Designing an antibody Fv against the YbjL RCK C-terminal domain

The target is the RCK C-terminal domain of the putative transport protein YbjL from Escherichia coli.

Target sequence: RGLDTDANRKVYLPVIRAYRVGPELVAWTDGKNLRELGIYRQTGCYIERIRRNGILANPDGDAVLQMGDEIALVGYPDAHARLDPSFRN

Starting Fv, numbered sequentially along each chain: VH: QVQLVQSGAEVKKPGASVKVSCKGSGYTFTEGSIHWVRQAPGQRLEWIGEILPAKGYTYYNQKFKGRVTLTVDISASTAYMELSSLRSEDTAVYYCARLVFPGGGGGGYDVWGQGTLVTVSS VL: DVVMTQSPLSLPVTPGEPASISCRSSQSLLNPLGLQLLNWYLQKPGQSPQLLIYGASNRFSGVPDRFSGSGSGTDFTLKISRVEAEDVGVYYCMQLFGTPVTFGQGTKVEIK

Modelled complex:
């Protein structure tokens, strides 16, 4: 209604949100690397950075997400809201 | 206005390579991904592969593995598709298209280039 | 590969008539986030394809409301409530769920 997601995209820029990789996200990846996953094609978000063991890196396409990683996702607010509730907020 | 403008038609011999350019304008080139799709005469659209300019990630249709390379030049807002070892069955119109998520859940090719005819003949 | 099958492949219509196009996928297009990764495109004669419907049922900006999409899983339908002369061309369904991305055979809509 007043918060039409299409209207929000016209007004808002993509945002970066951080969240921790848990068992459901690892299962969703099915062992695939970022190149194979096509996360952007599936979700409208892409991973900008991974923090692993205190090290913040710009991942390449061969990276595989691991339990406990903290990832910075870039995407519009409505794309973030559709992710698992544990990744919102 | 968002546009994708492709390089002009090419005539090639079997065994040669072709490199088609796709210049974006009217938007930030790292927003969305660029896909390449071709259409041979009388045939359905066929996906070649994708590249995410923000990260440089590529994924190719296995049918073209080893023959296709997708690249981007961010500073020129241009994507490129190079297809090598050309055969007569590679004769087609080649399109670039931008994949975005326009809202309401799901992605789509909202902007297409005008197409580039590549003709492969002896 | 996910096989996309359209029917009919040829659809002559009278202006003002409704039209309906079916698309069936060889596997579900529902991703883990609940998105139906199914699109509809129109390729008018001599033009590049243009997006009509994304996410199975969402009309793209600027697409007339006489176009609607429905369906889920493996069965999808594009409807045109009242066909106009400008609607002639080839309609394609496309899936974004799997790689390779695949298209249906196309449905040629023409005025009879």
């Amino acid at each position: 209604r007043g918060l039409d997601t299409d209207a929000n995209r016209k007004v808002y820029l993509p945002v970066i949100r951080a969240y921790r990789v848990g068992p459901e996200l690892v299962a969703w990846t099915d062992g695939k690397n970022l190149r194979e996953l096509g996360i952007y094609r599936q979700t409208g978000c892409y991973i900008e950075r991974i923090r692993r063991n205190g090290i913040l890196a710009n991942p390449d396409g061969d990276a595989v997400l691991q339990m406990g990683d903290e990832i910075a996702l870039v995407g519009y607010p409505d794309a973030h809201a559709r992710l698992d509730p544990s990744f919102r907020n | 206005q968002v546009q994708l403008v492709q390089s002009g038609a090419e005539v090639k011999k079997p065994g040669a390579s072709v490199k088609v350019s796709c210049k974006g304008s009217g938007y930030t080139f790292t927003e969305g991904s660029i896909h390449w799709v071709r259409q041979a005469p009388g045939q359905r659209l066929e996906w070649i592969g994708e590249i995410l300019p923000a990260k440089g990630y590529t994924y190719y249709n296995q049918k073209f593995k080893g023959r296709v390379t997708l690249t981007v030049d961010i500073s020129a807002s241009t994507a490129y598709m190079e297809l090598s070892s050309l055969r007569s069955e590679d004769t087609a119109v080649y399109y670039c298209a931008r994949l975005v998520f326009p809202g309401g859940g799901g992605g789509g090719y909202d902007v297409w280039g005008q197409g580039t005819l590549v003709t492969v003949s002896s | 590969d996910v096989v996309m099958t359209q029917s009919p492949l040829s659809l002559p219509v009278t202006p003002g008539e409704p039209a309906s196009i079916s698309c069936r996928s060889s596997q579900s297009l529902l991703n883990p986030l609940g998105l139906q990764l199914l699109n509809w495109y129109l390729q008018k004669p001599g033009q590049s394809p243009q997006l009509l419907i994304y996410g199975a049922s969402n009309r793209f900006s600027g697409v007339p409301d006489r176009f609607s999409g429905s369906g889920s899983g493996t069965d999808f339908t594009l409807k045109i409530s009242r066909v106009e002369a400008e609607d002639v061309g080839v309609y394609y369904c496309m899936q974004l769920f799997g790689t390779p991305v695949t298209f249906g055979q196309g449905t040629k809509v023409e005025i009879k």

Every structure and effect described here comes from comparing computed predictions, and none is measured.

1. Heavy-chain Lys55, in CDR-H2, rests against target Tyr46. Is Lys55Leu predicted to make the binder stick better? No, modelled binding gets worse, and the starting design remains the current lead. Leucine still touches Tyr46, and heavy-chain Tyr57 gains contact with target Pro59. The missing positive charge may be the cost, since target Glu48 lies nearby.

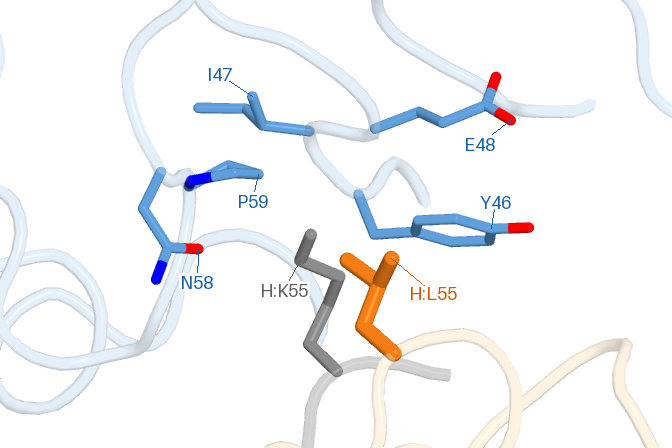
Heavy-chain Lys55Leu, with the old side chain gray, the new one orange, and target residues including Tyr46, Glu48 and Pro59 blue. Here and below, any dashes link polar atoms that lie close in one sampled model; the text counts only contacts that most of the models share.

2. Heavy-chain Tyr57, also in CDR-H2, hydrogen-bonds to the backbone of target Pro59. Does Tyr57Glu leave predicted binding unchanged? No, it goes down, so tyrosine stays. The variant cannot be placed reliably on the target, which leaves its contacts unknown. Possibly a charged carboxylate is a poor substitute for a broad aromatic ring here.

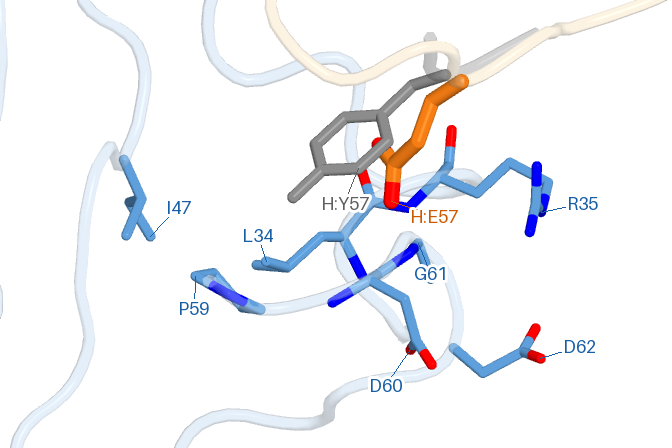
Heavy-chain Tyr57Glu, overlaid on the earlier design's pose, near target Arg35, Ile47, Pro59 and Asp60.

3. Light-chain Leu96, in CDR-L3, lies against target Arg41 and hydrogen-bonds to it through the backbone. Would Leu96Pro be expected to raise or lower binding? Raise it, most likely, and this variant becomes the current lead. Proline keeps both interactions, while heavy-chain Tyr57 loses its bond to target Pro59. The contacts do not explain the gain, but proline restricts the backbone and may steady the loop around Arg41.

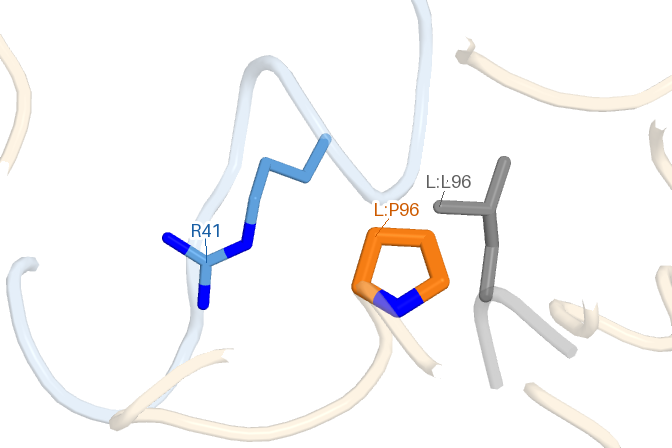
Light-chain Leu96Pro beside target Arg41.

4. In the current lead, heavy-chain Lys55 touches target Tyr46 and forms a salt bridge with target Glu48. Does Lys55Arg tighten the modelled grip? No, predicted binding stays roughly where it was, and lysine is kept. Arginine preserves both interactions, leans on Glu48 and hydrogen-bonds to the target backbone at Ile47 and Glu48, while heavy-chain Leu99 loses contact with target Arg41. Either positive side chain seems to serve, and extra bonds need not bring a net gain.

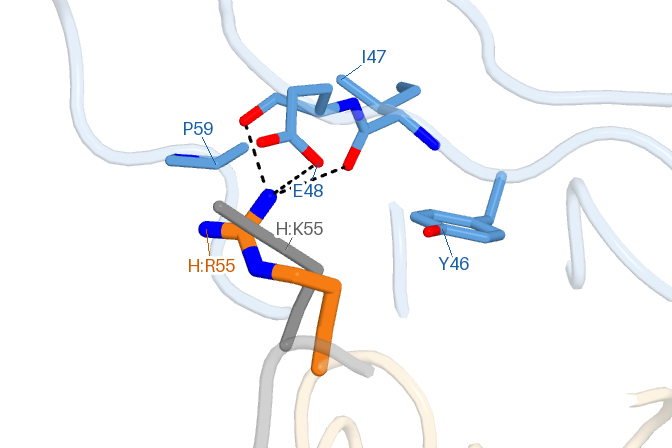
Heavy-chain Lys55Arg with target Tyr46, Ile47, Glu48 and Pro59.

5. Heavy-chain Gly32, in CDR-H1, only grazes target Tyr40. Is computed binding the same after Gly32Trp? No, it falls sharply, and the swap is dropped. Tryptophan engages Tyr40 no more closely. Heavy-chain Glu31 and Tyr57 pick up target Tyr76 and Tyr46 respectively, but heavy-chain Ala54 leaves Tyr46 and light-chain Asn31 loses its hydrogen bonds to target Gln42. The added bulk probably disturbs how both chains sit.

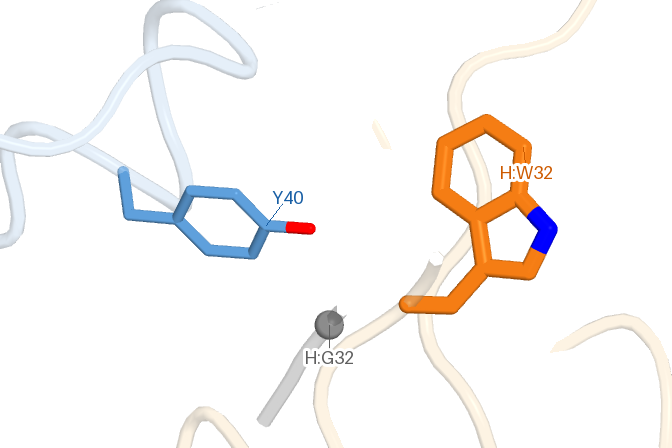
Heavy-chain Gly32Trp beside target Tyr40.

6. Heavy-chain Leu99, in CDR-H3, sits against target Tyr40 and Arg41. Should we expect Leu99Phe to strengthen or weaken binding? Strengthen it, the prediction says, so the swap joins light-chain Pro96 in the current lead. Phenylalanine touches the same residues. Its flat ring may fit them more snugly, as aromatic faces pair well with both tyrosine rings and arginine's charged group.

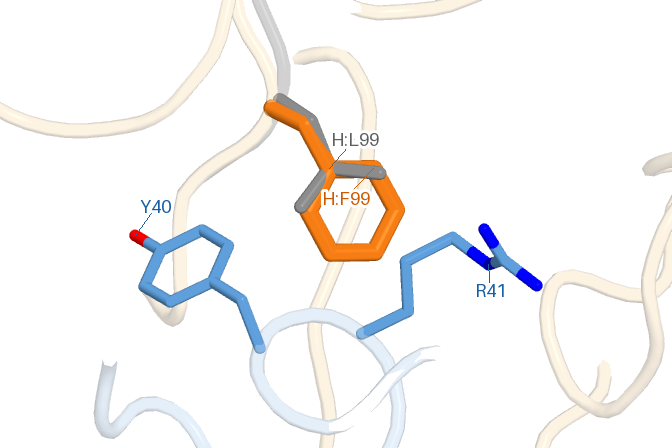
Heavy-chain Leu99Phe with target Tyr40 and Arg41.

7. Light-chain Pro96 meets target Arg41 through close contact and a backbone hydrogen bond. Does Pro96Tyr make a better binder in the prediction? No, a worse one, and proline stays. Tyrosine retains both interactions, but the backbone of heavy-chain Phe101 loses a hydrogen bond to target Arg9. A large ring may crowd the neighbouring loop, and proline's restraint is gone too.

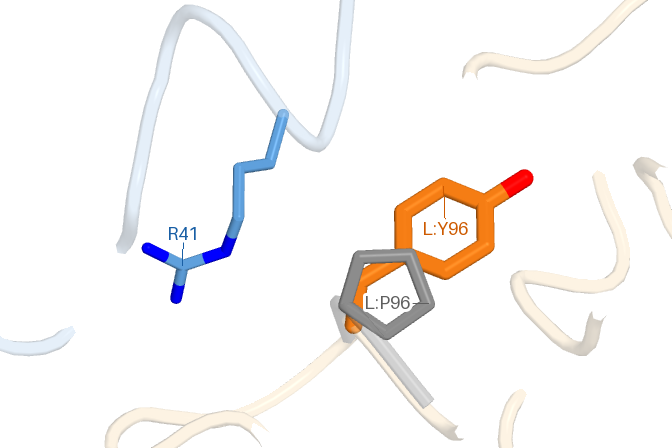
Light-chain Pro96Tyr beside target Arg41.

8. Light-chain Gly98, in CDR-L3, offers a backbone hydrogen bond to target Arg41. Does Gly98Pro leave modelled binding where it is? No, it drops steeply, so glycine remains. Proline scarcely reaches Arg41, light-chain Pro96 and Val101 no longer nestle against that residue, and light-chain Phe97 loses its bond to target Gln42. New heavy-chain contacts with target Gln42, Asn58 and Pro59 do not compensate. The loop probably needs a shape that glycine allows and proline forbids.

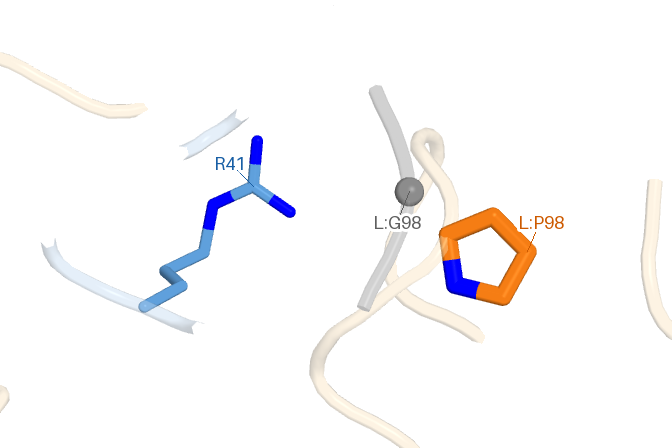
Light-chain Gly98Pro beside target Arg41.

9. Next along that loop, light-chain Thr99 touches target Arg35 and hydrogen-bonds both to its backbone and to target Arg41. Which way would Thr99Glu be expected to move binding? Down, most likely, and threonine is retained. Glutamate forms a salt bridge with Arg35 and touches target Glu36, but threonine's hydrogen bonds vanish and heavy-chain Tyr57 leaves target Ile47. The new charge pair apparently cannot repay those losses, especially beside an acidic neighbour.

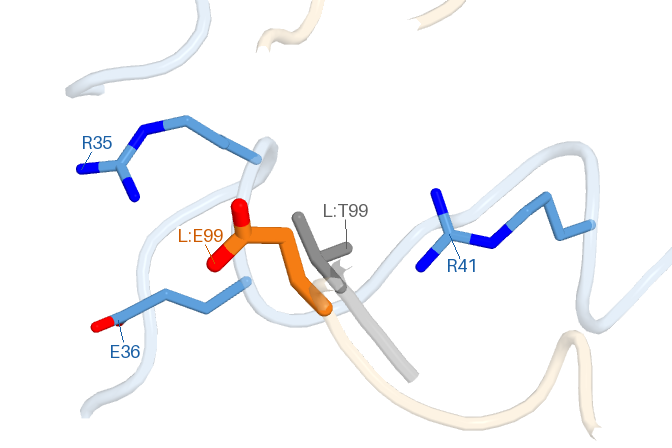
Light-chain Thr99Glu with target Arg35, Glu36 and Arg41.

10. Heavy-chain Ala54, in CDR-H2, contacts target Tyr46. Does Ala54Val improve predicted binding? No, it stays about level, and the current lead keeps alanine. Valine touches the same tyrosine and finds no new partner, which suggests that there is room for its extra methyl groups but little for them to do.

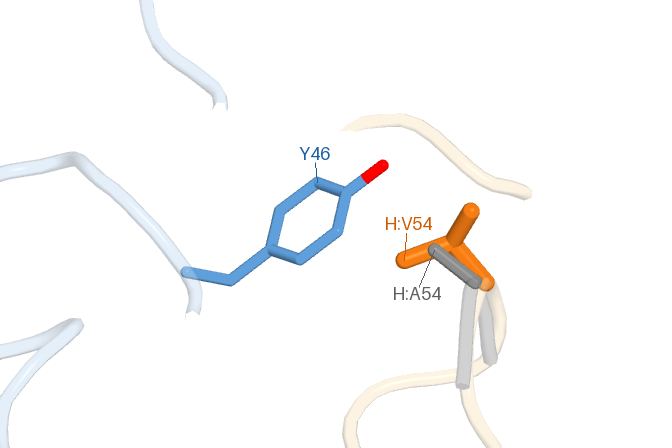
Heavy-chain Ala54Val beside target Tyr46.

11. Return to light-chain Pro96, which touches target Arg41 and bonds to it through the backbone. Is computed binding indifferent to Pro96Phe? No, it declines, and proline again stays. Phenylalanine holds those contacts, but light-chain Thr99 loses its bond to the backbone of target Arg35, and heavy-chain Tyr57 parts from target Ile47. Since leucine, tyrosine and phenylalanine all trail proline, compactness or rigidity seems to matter here.

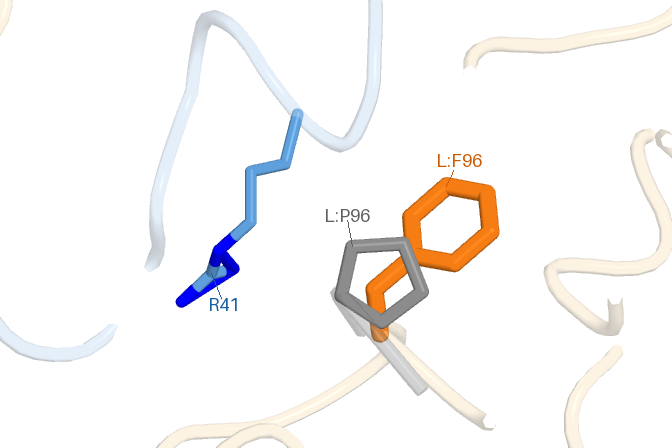
Light-chain Pro96Phe beside target Arg41.

12. Heavy-chain Leu52, in CDR-H2, leans on target Tyr46. Would Leu52Asp raise or lower predicted binding? Lower it, and by a lot, so leucine is kept. Aspartate finds no lasting partner, heavy-chain Ala54 and Lys55 also come away from Tyr46, and heavy-chain Glu31 loses a hydrogen bond to target Tyr76, although heavy-chain Tyr57 reaches target Asp60. A short, charged side chain probably breaks up the nonpolar patch covering the Tyr46 ring.

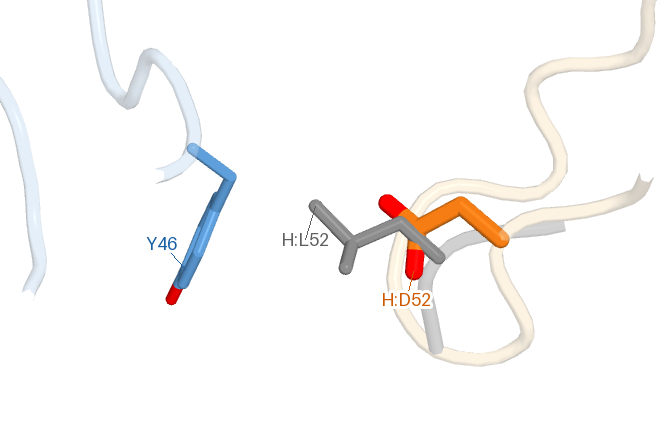
Heavy-chain Leu52Asp beside target Tyr46.

13. Heavy-chain Gly32 still just brushes target Tyr40. With heavy-chain Phe99 now in place, does Gly32Trp help the modelled binder stick? No, predicted binding is again far worse, and glycine stays. Tryptophan hardly meets Tyr40, and the binder shifts on the target, separating heavy-chain Ala54, Tyr57 and Phe99 from target Tyr46, Ile47 and Tyr40 respectively. The same result in both backgrounds suggests that this position cannot accommodate such bulk.

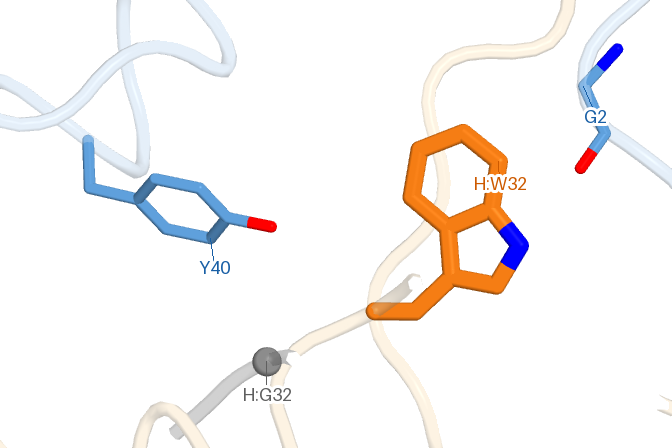
Heavy-chain Gly32Trp with target Gly2 and Tyr40.

14. Heavy-chain Glu50, in CDR-H2, forms a salt bridge with target Arg41. Does predicted binding hold steady with Glu50Trp? No, it plunges, and the swap is set aside. No trustworthy arrangement of the complex emerges, so new contacts cannot be read. Tryptophan presumably deprives Arg41 of its countercharge while crowding the space around it.

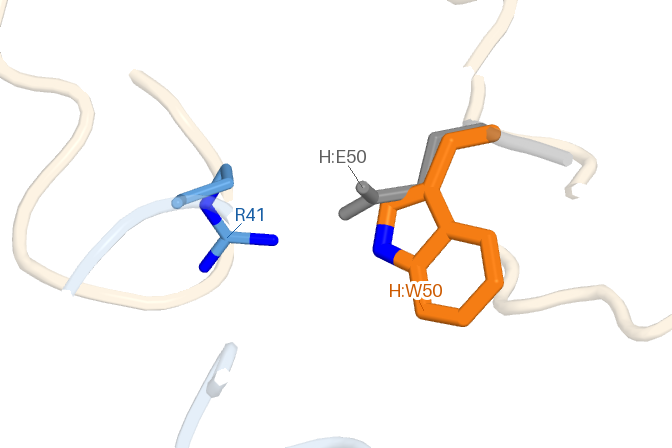
Heavy-chain Glu50Trp, overlaid on the earlier design's pose, beside target Arg41.

15. Heavy-chain Glu50Asp keeps the charge that pairs with target Arg41 but shortens the side chain. Should binding be expected to rise or fall? Fall, most likely, so glutamate remains. Aspartate still makes the salt bridge, while light-chain Leu35 loses contact with target Arg82. Reach seems to count alongside charge, perhaps because the binder must adjust to bring a shorter acid up to Arg41.

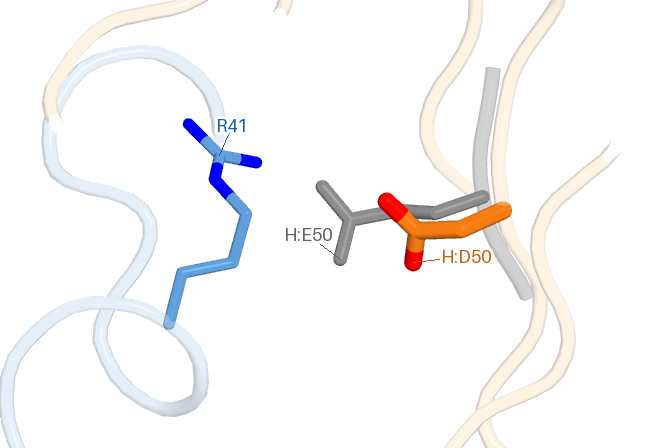
Heavy-chain Glu50Asp beside target Arg41.

16. Light-chain Phe97, in CDR-L3, hydrogen-bonds to target Gln42 through its backbone. Does Phe97Gly give stronger computed binding? No, it is much the same, and the current lead stands. Glycine's backbone bonds to both Gln42 and target Arg41, and light-chain Pro32 gains a backbone bond to target Ser86. Meanwhile, heavy-chain Glu31 loses its bond to target Tyr76, and light-chain Pro96 no longer presses against Arg41. The ring appears dispensable, though gains and losses may simply cancel.

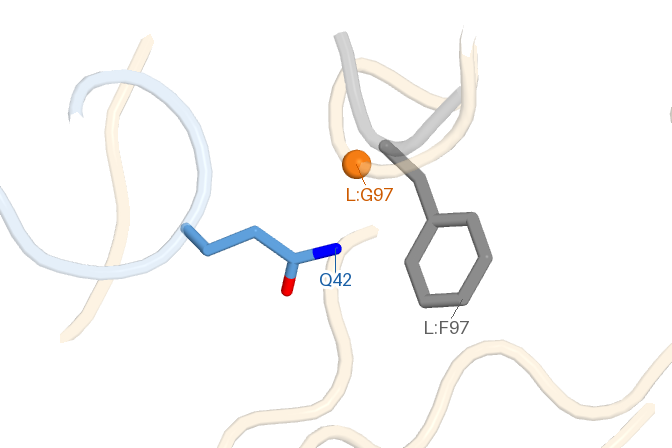
Light-chain Phe97Gly beside target Gln42.

The best design overall comes from trial 6 and carries light-chain Leu96Pro/heavy-chain Leu99Phe. It is predicted to bind far better than the starting design, with moderate confidence in the modelled interface.

Final sequences: VH: QVQLVQSGAEVKKPGASVKVSCKGSGYTFTEGSIHWVRQAPGQRLEWIGEILPAKGYTYYNQKFKGRVTLTVDISASTAYMELSSLRSEDTAVYYCARFVFPGGGGGGYDVWGQGTLVTVSS VL: DVVMTQSPLSLPVTPGEPASISCRSSQSLLNPLGLQLLNWYLQKPGQSPQLLIYGASNRFSGVPDRFSGSGSGTDFTLKISRVEAEDVGVYYCMQPFGTPVTFGQGTKVEIK

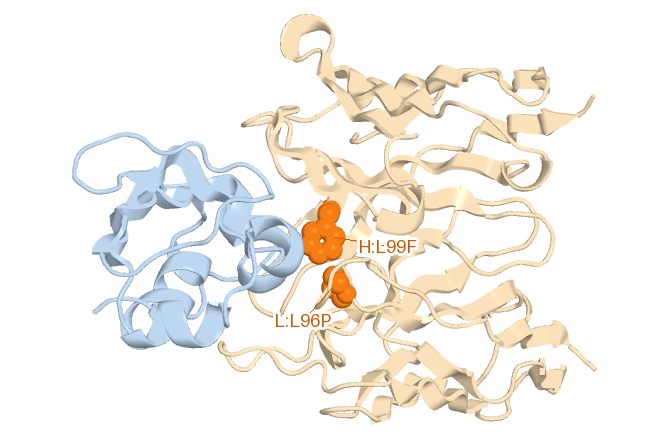
The whole final complex, with the target pale blue, the binder pale orange, and the side chains of light-chain Leu96Pro/heavy-chain Leu99Phe as orange spheres.

So what does this target want from a binder? The predictions favor a close-fitting pocket around target Arg41. Heavy-chain Glu50 supplies an acid of suitable length, heavy-chain Phe99 sets an aromatic ring against Arg41 and target Tyr40, and light-chain Pro96, Gly98 and Thr99 provide hydrogen bonds. That light-chain loop does best with a compact, rigid residue at 96, glycine at 98 and a small hydroxyl side chain at 99, while position 97 seems to engage target Gln42 through backbone alone.

Around target Tyr46 and Glu48, the predictions favor a nonpolar residue at heavy-chain 52, a small one such as alanine or valine at 54, a positive charge at 55 and tyrosine at 57. They argue against tryptophan at heavy-chain 32 or 50, acids at heavy-chain 52 or 57 or light-chain 99, aromatic rings at light-chain 96 and proline at light-chain 98. Both predicted gains come from changing a residue that already meets target Arg41 while keeping its partners.